# Fitting a minibinder to the sheet of a RelE/ParE family toxin

The surface in this story is mostly β-sheet, bordered by a short stretch of helix and the tail of the chain. Its side chains are a mixture of aromatic, aliphatic, polar and charged. It belongs to a type II toxin-antitoxin system RelE/ParE family toxin from Rhodococcus.

The target sequence: MAEITHTPNAAKTLDDLSMYVESLCPLDSEYIESEIKRVVQLIASSPNHPELRRAKFERAGRPFYVEVIKTSSYVDHDVAILWAMSAEEQPVILHYQLQYLR

The starting design, an 84-residue minibinder: QSLEDFDFSKYNKKIESIAKKFKTASEEEKEKLGKEVAKDEDLLFSAVVLYVANGGGKAISELFAVLKSSPEIQKKLQEMLVNQ

This is the structural model for those sequences.
């Protein structure tokens, strides 16, 4: 199991997201949790994987990336995961964001 | 100063609050709110991230329309996006 660092902000927003996901029906909850786990593990184990880097941003010359989990037709929200590489070249999760598409 | 120390939750909440105000704001109030965002580089940064991450939800899109109306701000927005 690959370990990945979460900033304090990411840990807090993961908790908020988990509360939201638990409010959904079991099928949607299971799907979203599975997809979050899959993407986070991909970032942790293979941060250069070609499926990653959906959008790239810079702040003060430091790049970070956004991955979007498209939900099924049964859920009104996508999930965004923000992450970057640390100075030690280890991936770090910065933030989890619920997207309201509709 | 570093990405790891940036409080995304704090600034994203501020931008979401501004976006909610856009739903009922007059055009004058929208311009004032847009200038408030444009003057704070942390707020502007959060707005950019939310715009891309949100897939262009209506309230965020309206905020960006106000921001883009200024050539100076449009240039700052482009500097924050690398491949967008």
């Amino acid at each position: 199991m690959a370990e990945i660092t979460h900033t304090p902000n990411a840990a807090k927003t993961l908790d908020d997201l988990s509360m939201y996901v638990e409010s959904l029906c079991p099928l949607d909850s299971e799907y979203i949790e599975s997809e979050i786990k899959r993407v986070v593990q991909l970032i942790a184990s293979s941060p250069n994987h070609p499926e990653l880097r959906r959008a790239k941003f810079e702040r003060a010359g430091r790049p970070f990336y956004v991955e979007v989990i498209k939900t099924s037709s049964y859920v009104d929200h996508d999930v965004a995961i923000l992450w970057a590489m640390s100075a030690e070249e280890q991936p770090v999760i910065l933030h989890y964001q619920l997207q309201y598409l509709r | 100063q570093s990405l790891e120390d940036f409080d995304f939750s704090k600034y994203n909440k501020k931008i979401e609050s501004i976006a909610k105000k856009f739903k009922t704001a007059s055009e004058e109030e929208k311009e004032k709110l847009g200038k408030e965002v444009a003057k704070d580089e942390d707020l502007l940064f959060s707005a950019v991230v939310l715009y891309v991450a949100n897939g262009g939800g209506k309230a965020i899109s309206e905020l960006f329309a106000v921001l883009k109306s200024s050539p100076e701000i449009q240039k700052k927005l482009q500097e924050m996006l690398v491949n967008q």

A script chose the mutations, and each candidate was built on and compared with the best design so far, called the baseline. All structures and binding effects here were computed, and none has been checked by experiment.

## 1. Met80Trp/Val82Trp

The first candidate put tryptophans at Met80, in the binder's fifth helix, and Val82, in the loop after it. The starting design had no reliable placement on the toxin, so neither old residue had known contacts.

Predicted affinity stayed about the same. Even with two large rings available for burial, the binder's position remained uncertain.

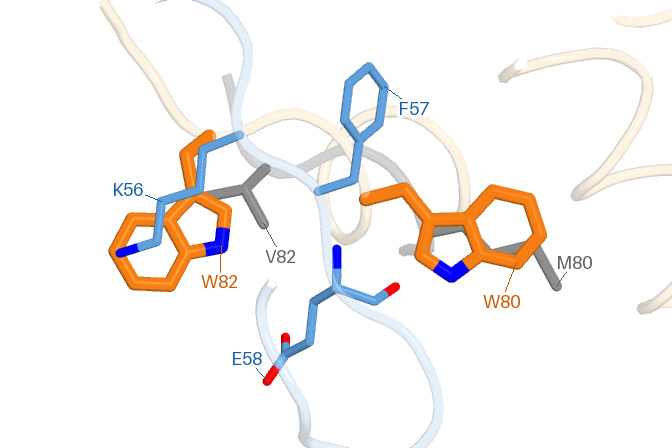
Met80Trp/Val82Trp with target Lys56, Phe57 and Glu58, showing old side chains in gray, new ones in orange and target residues in blue. The close-ups each come from a single predicted structure, whose polar contacts are dashed; the text goes by what most predictions agree on, which may be fewer bonds.

## 2. Asp42Thr/Asn83Lys

These mutations removed a negative charge from the binder's third helix and added a positive one near its C-terminus. Neither Asp42 nor Asn83 had an established partner.

The candidate was neither a better nor a poorer predicted binder, and it still lacked a settled pose.

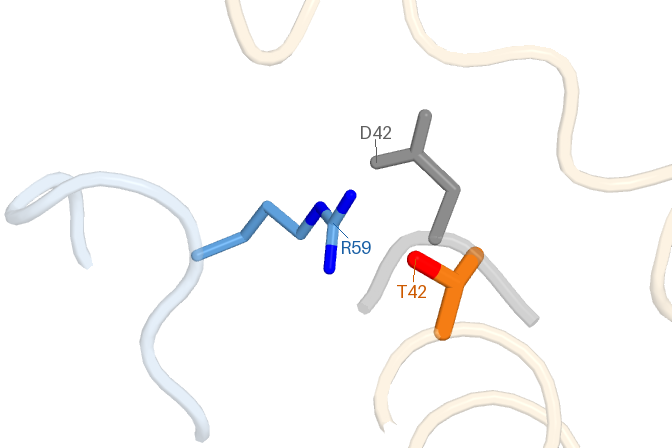
Asp42Thr shown with target Arg59.

## 3. Leu3Lys/Asn12Ser

Leu3, in the binder's opening loop, became a charged lysine, while Asn12 in the first helix shrank to serine. Their original contacts were likewise unknown.

Predicted affinity barely moved. With the binder still unplaced, the result said little about either position.

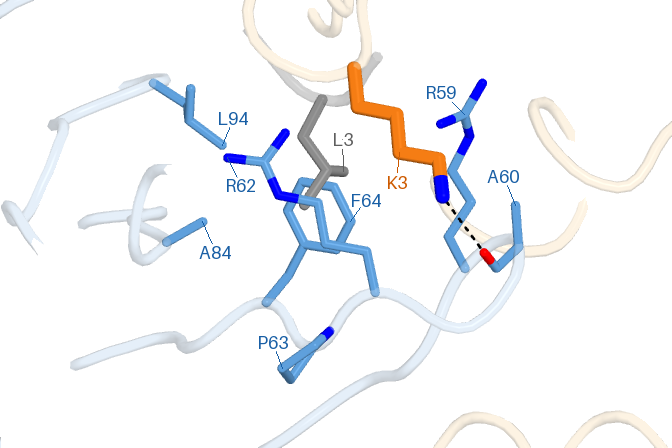
Leu3Lys with target residues including Arg62, Phe64 and Leu94.

## 4. Glu16Thr

Glu16, another first-helix residue with no assignable contacts, gave way to a short, uncharged threonine.

There was no appreciable change in predicted affinity. Thr16 did rest against Leu101 in the target's tail, but that contact brought no evident advantage, and the starting design remained the baseline.

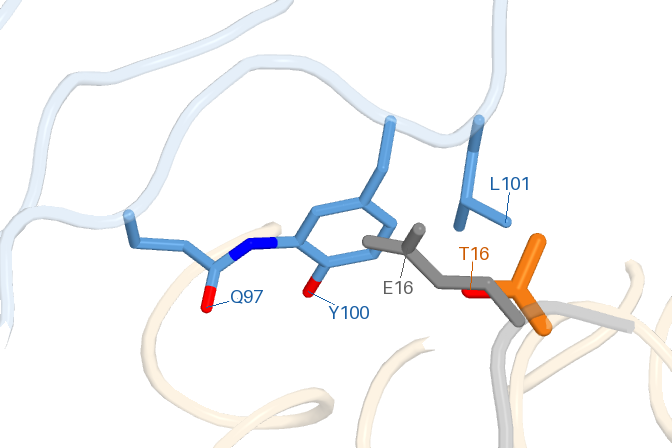
Glu16Thr with target Gln97, Tyr100 and Leu101.

## 5. Val48Leu/Met80Leu

Leucine replaced both Val48 in the binder's third helix and Met80 in its fifth, neither of which had a defined partner.

As a predicted binder, the candidate was level with the baseline. These conservative hydrophobic swaps left the docking unresolved.

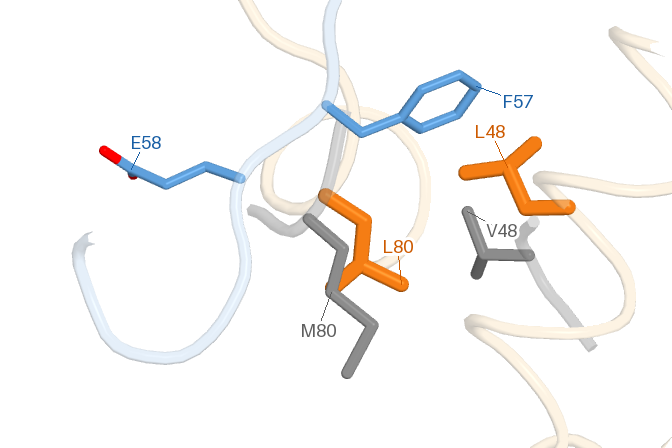
Val48Leu/Met80Leu with target Phe57 and Glu58.

## 6. Val52Phe/Ala53Tyr

Two small neighbors in the binder's third helix, both without known contacts, became aromatic.

Predicted affinity held roughly steady. Phe52 lay against the target's Phe57, and Tyr53 reached Val66, Val68, Ala80 and Gln99. Rings are chemically reasonable partners for this largely nonpolar patch, so the contacts alone did not explain the absence of a gain.

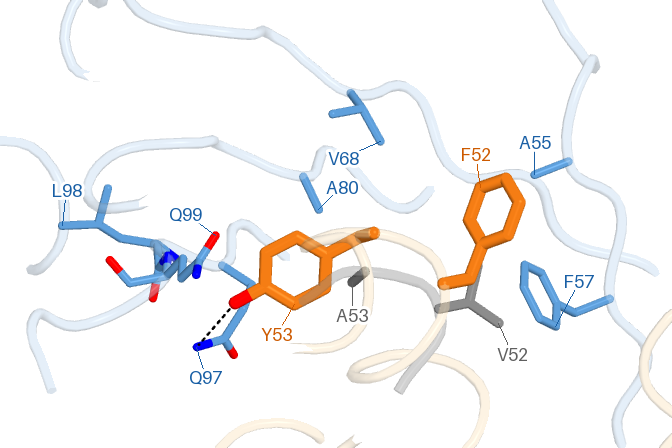
Val52Phe/Ala53Tyr with target residues including Phe57, Val68, Ala80 and Gln99.

## 7. Gln84Ser

The binder's last residue, Gln84, had no established contacts and was shortened to serine.

This made little difference to predicted affinity. Ser84 only grazed the target's Arg54, and the mutation was set aside.

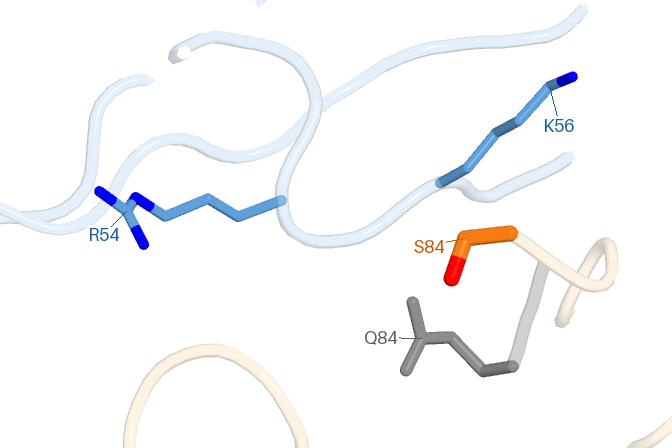
Gln84Ser with target Arg54 and Lys56, with the old binder superimposed on the new pose.

## 8. Met80Phe

The binder's Met80, still without a known partner, was changed on its own to phenylalanine.

Predicted affinity was again essentially unchanged. Phe80 formed a backbone-to-backbone hydrogen bond with the target's Glu58, an interaction that does not call for an aromatic side chain.

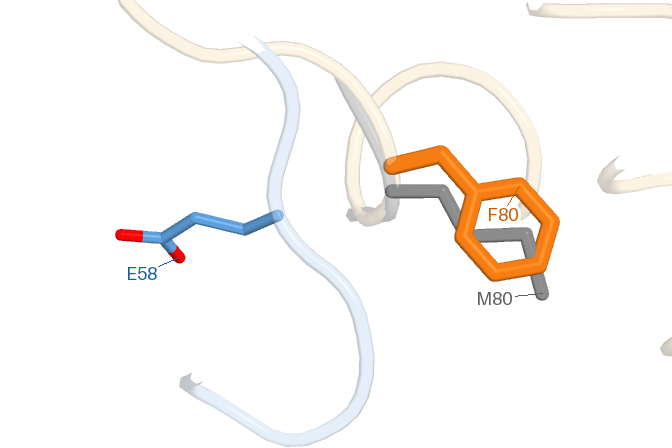
Met80Phe beside target Glu58.

## 9. Val49Phe/Gly57Asn

Val49 in the binder's third helix became phenylalanine, and Gly57 in the following loop became asparagine. The baseline was still the starting design, so neither had contacts to lose that could be named.

Predicted affinity rose sharply, and the candidate became the new baseline. Phe49 nestled among the target's Phe57, Val66, Leu82, His95 and Gln97, while Asn57 just brushed Tyr100. A broad, rigid ring can bridge side chains from neighboring strands that valine may be too short to reach. That made Phe49 the likelier cause, although the two mutations were not tested separately.

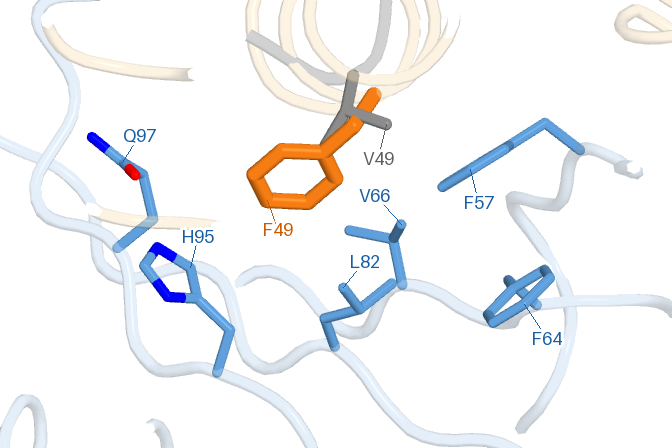
Val49Phe among target Phe57, Phe64, Val66, Leu82, His95 and Gln97.

## 10. Asn12Ser

In the new baseline, the binder's Asn12 hydrogen-bonded to the target's His95 and Gln97. This candidate replaced it with serine.

The result was a better predicted binder, and Ser12 was carried forward. It kept the bond to Gln97 but not the one to His95, and a hydrogen bond from binder Ser9 to target Asn9 also disappeared. The contacts therefore did not explain the gain, though a smaller polar residue may have fitted more comfortably against the sheet. The same mutation had shown no benefit in candidate 3, where it came with Leu3Lys in a binder that had no settled pose.

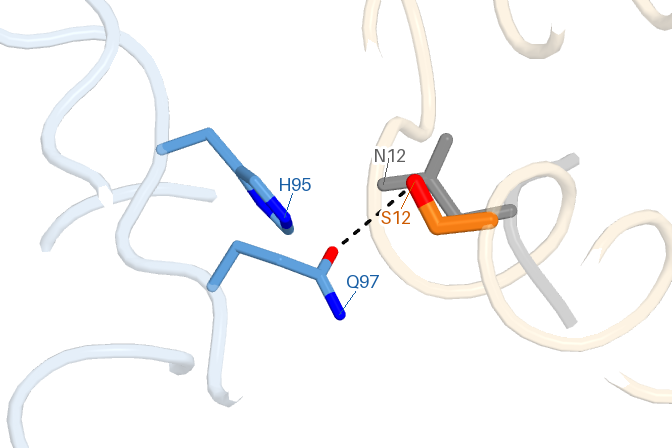
Asn12Ser with target His95 and Gln97.

## 11. Phe6Met/Leu50Phe

Phe6, in the binder's opening loop, made only glancing contact with the target's Asn9 and Arg59. Leu50, in the third helix, leaned on Gln97. They became methionine and phenylalanine, respectively.

Predicted affinity rose, and both mutations joined the baseline. Met6 settled against the target's Phe64, Phe50 spanned Gln97 and Leu101, and the binder's Phe49 now also reached Ala80. There were apparent costs: binder Glu4 lost its contact with Thr7, binder Glu41 lost a backbone hydrogen bond to Arg59, and binder Lys13 came near the like-charged Lys12. The added nonpolar packing probably outweighed these, but neither mutation could be credited alone.

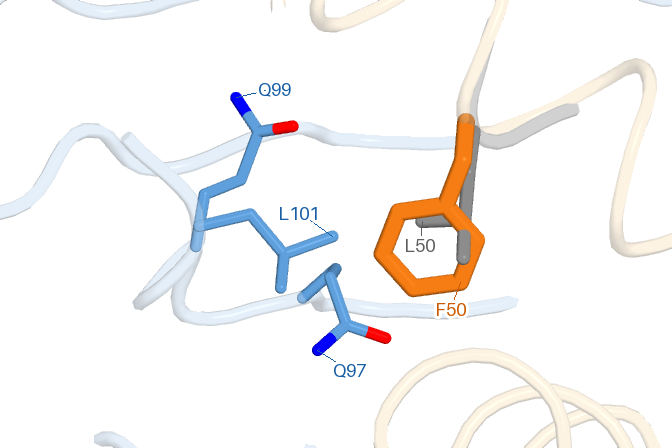
Leu50Phe with target Gln97, Gln99 and Leu101.

## 12. Gly34Ala/Phe64Ile

This pair altered Gly34 in the binder's second helix and Phe64 in its fourth. Neither had any lasting contact with the toxin.

The candidate was about as good a predicted binder as the baseline and was not kept. Ala34 and Ile64 also stayed clear of the target, which likely explained the lack of effect.

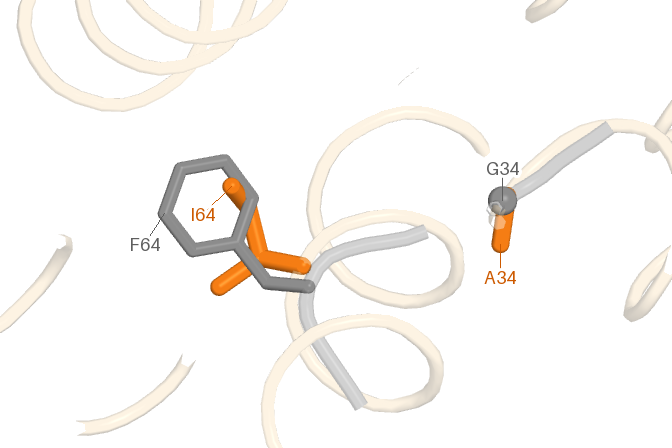
Gly34Ala/Phe64Ile, with no target residue close enough to draw.

## 13. Glu41Arg

Glu41, in the binder's third helix, lightly touched the target's Arg59. Changing it to arginine reversed its charge.

Predicted affinity stayed about level, so Glu41 remained. Arg41 sat near the like-charged Arg59, and the binder's Phe50 and Ile60 lost their packing against Leu101, while its Asn54 gained a hydrogen bond to the backbone of Tyr100. These changes may have offset one another, and long, flexible arginines at the rim of an interface can often tolerate proximity.

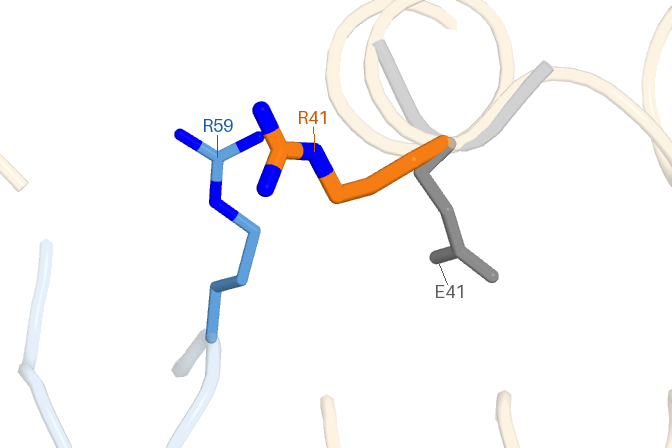
Glu41Arg beside target Arg59.

## 14. Leu3Pro/Lys68Arg

The binder's Leu3 nestled against the target's Arg62, Phe64, Val92 and Leu94, whereas Lys68 in the fourth helix had no persistent contact. They became proline and arginine.

No clear shift in predicted affinity followed, and the baseline stood. Pro3 retained only Phe64, the binder's Met6 lost that same partner, and Arg68 stayed off the target. In exchange, binder Glu4 formed a salt bridge with Arg62, and binder Lys13 moved away from Lys12. Better electrostatics may have compensated for the lost packing.

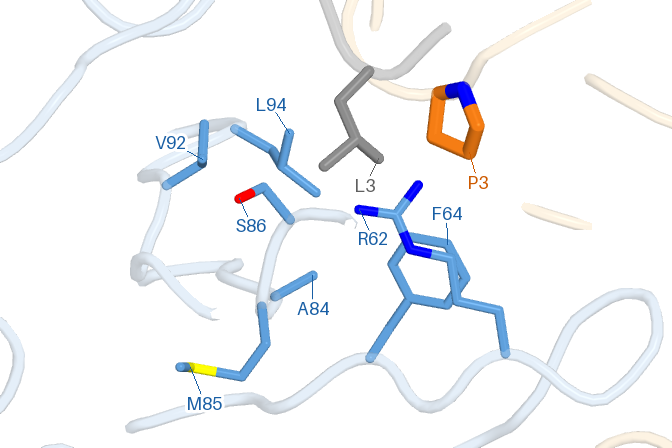
Leu3Pro with target residues including Arg62, Phe64, Val92 and Leu94.

## 15. Phe8Glu/Met80Phe

Phe8, in the binder's first helix, lay against the target's Leu82 and His95. Met80 touched Glu58 and shared a backbone hydrogen bond with it. The candidate put glutamate at the first position and phenylalanine at the second.

Predicted affinity fell steeply, and the binder no longer had a dependable pose. Phe8Glu was the stronger suspect, since it removed a ring and introduced a charge beside a leucine, where shedding water would be costly. Met80Phe had been neutral in candidate 8, but that was a different background and did not rule out a contribution here. Both were discarded.

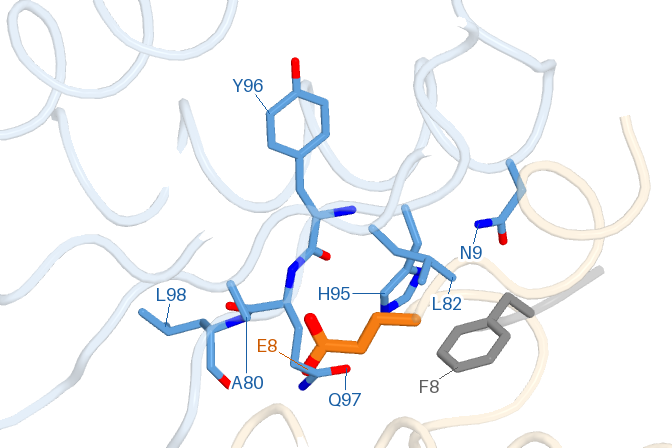
Phe8Glu with target residues including Leu82 and His95, with the variant superimposed on the baseline's pose.

## 16. Asn57Gln/Val82Ser

Two binder loop residues changed: Asn57, which now rested on the target's Leu101, and Val82, which only skimmed Glu58.

Predicted affinity was much as before, and neither mutation was retained. Gln57 brushed Tyr100 and Arg102, and Ser82 made no regular contact. The original contacts, both peripheral, apparently contributed little.

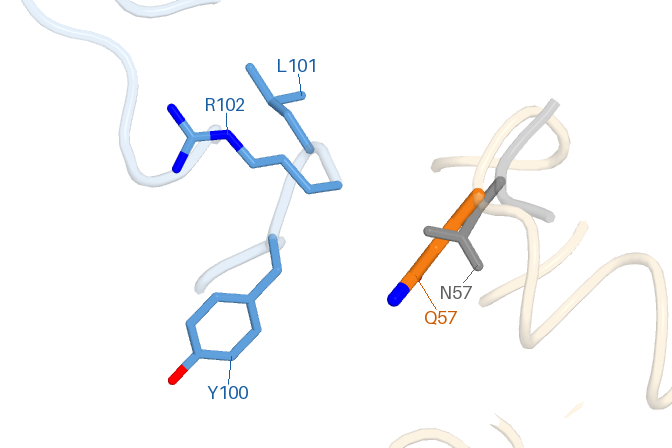
Asn57Gln with target Tyr100, Leu101 and Arg102.

## 17. Phe49Met/Gln84Trp

The binder's Phe49 contacted the target's Phe57, Val66, Ala80, Leu82, His95 and Gln97, and its Gln84 hydrogen-bonded to the backbone of Lys56. They were replaced by methionine and tryptophan.

This was a far poorer predicted binder. Met49 kept Phe57, Leu82 and His95 but lost Val66, Ala80 and Gln97. Trp84 traded the hydrogen bond for packing against Ala55, and the charge clash between binder Lys13 and target Lys12 disappeared. A thin, flexible methionine probably could not fill the space the ring had occupied, consistent with the earlier move from valine to phenylalanine. Still, Gln84Trp may have shared responsibility.

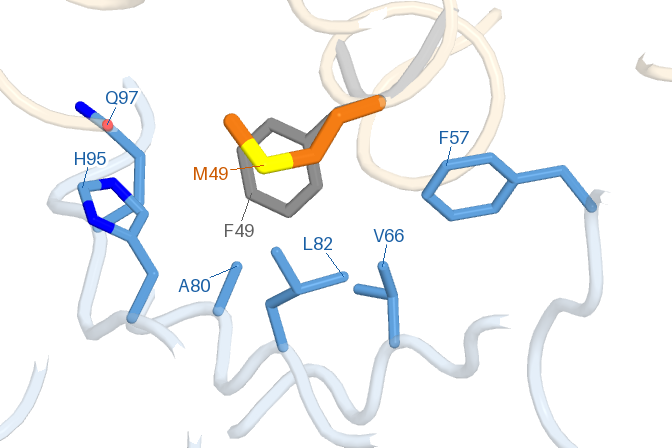
Phe49Met among target Phe57, Val66, Ala80, Leu82, His95 and Gln97.

## What this target wants from a binder

The best design was candidate 11, carrying Phe6Met/Asn12Ser/Val49Phe/Leu50Phe/Gly57Asn. It was a far better predicted binder than the starting design, with a confidently modeled interface.

The final sequence: QSLEDMDFSKYSKKIESIAKKFKTASEEEKEKLGKEVAKDEDLLFSAVFFYVANGGNKAISELFAVLKSSPEIQKKLQEMLVNQ

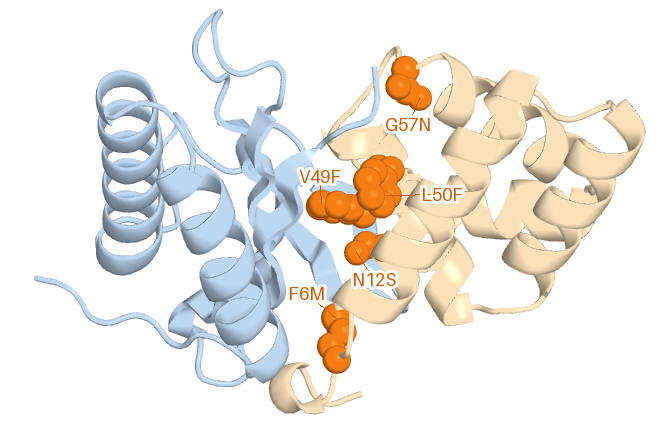
The final complex, with the target in pale blue, the binder in pale orange and the mutated side chains as orange spheres.

Above all, the predictions favored aromatic packing on the sheet. Binder Phe49 sat in the patch around target Phe57, Val66, Leu82 and His95, with binder Phe8 sharing Leu82 and His95. The binder's Phe45, Val48 and Val52 also covered Phe57. Evidence for rings at 8 and 49 came from paired mutations, and rings at 52 and 53 brought no gain in the starting design.

Around that center, the predictions favored a small polar serine at binder position 12, facing Gln97, and the combination of Met6 against Phe64 with Phe50 against Leu101. In the final model, binder Asp42 formed a salt bridge with Arg59, Glu16 hydrogen-bonded to Gln97, and the C-terminal residues hydrogen-bonded to Lys56 and Glu58, though their individual worth was not established.

The changes to avoid, by these predictions, were those that put a charge at binder position 8 or a slimmer side chain at 49. Binder positions 3, 41, 57 and 82 at the margins were more forgiving in the substitutions tried.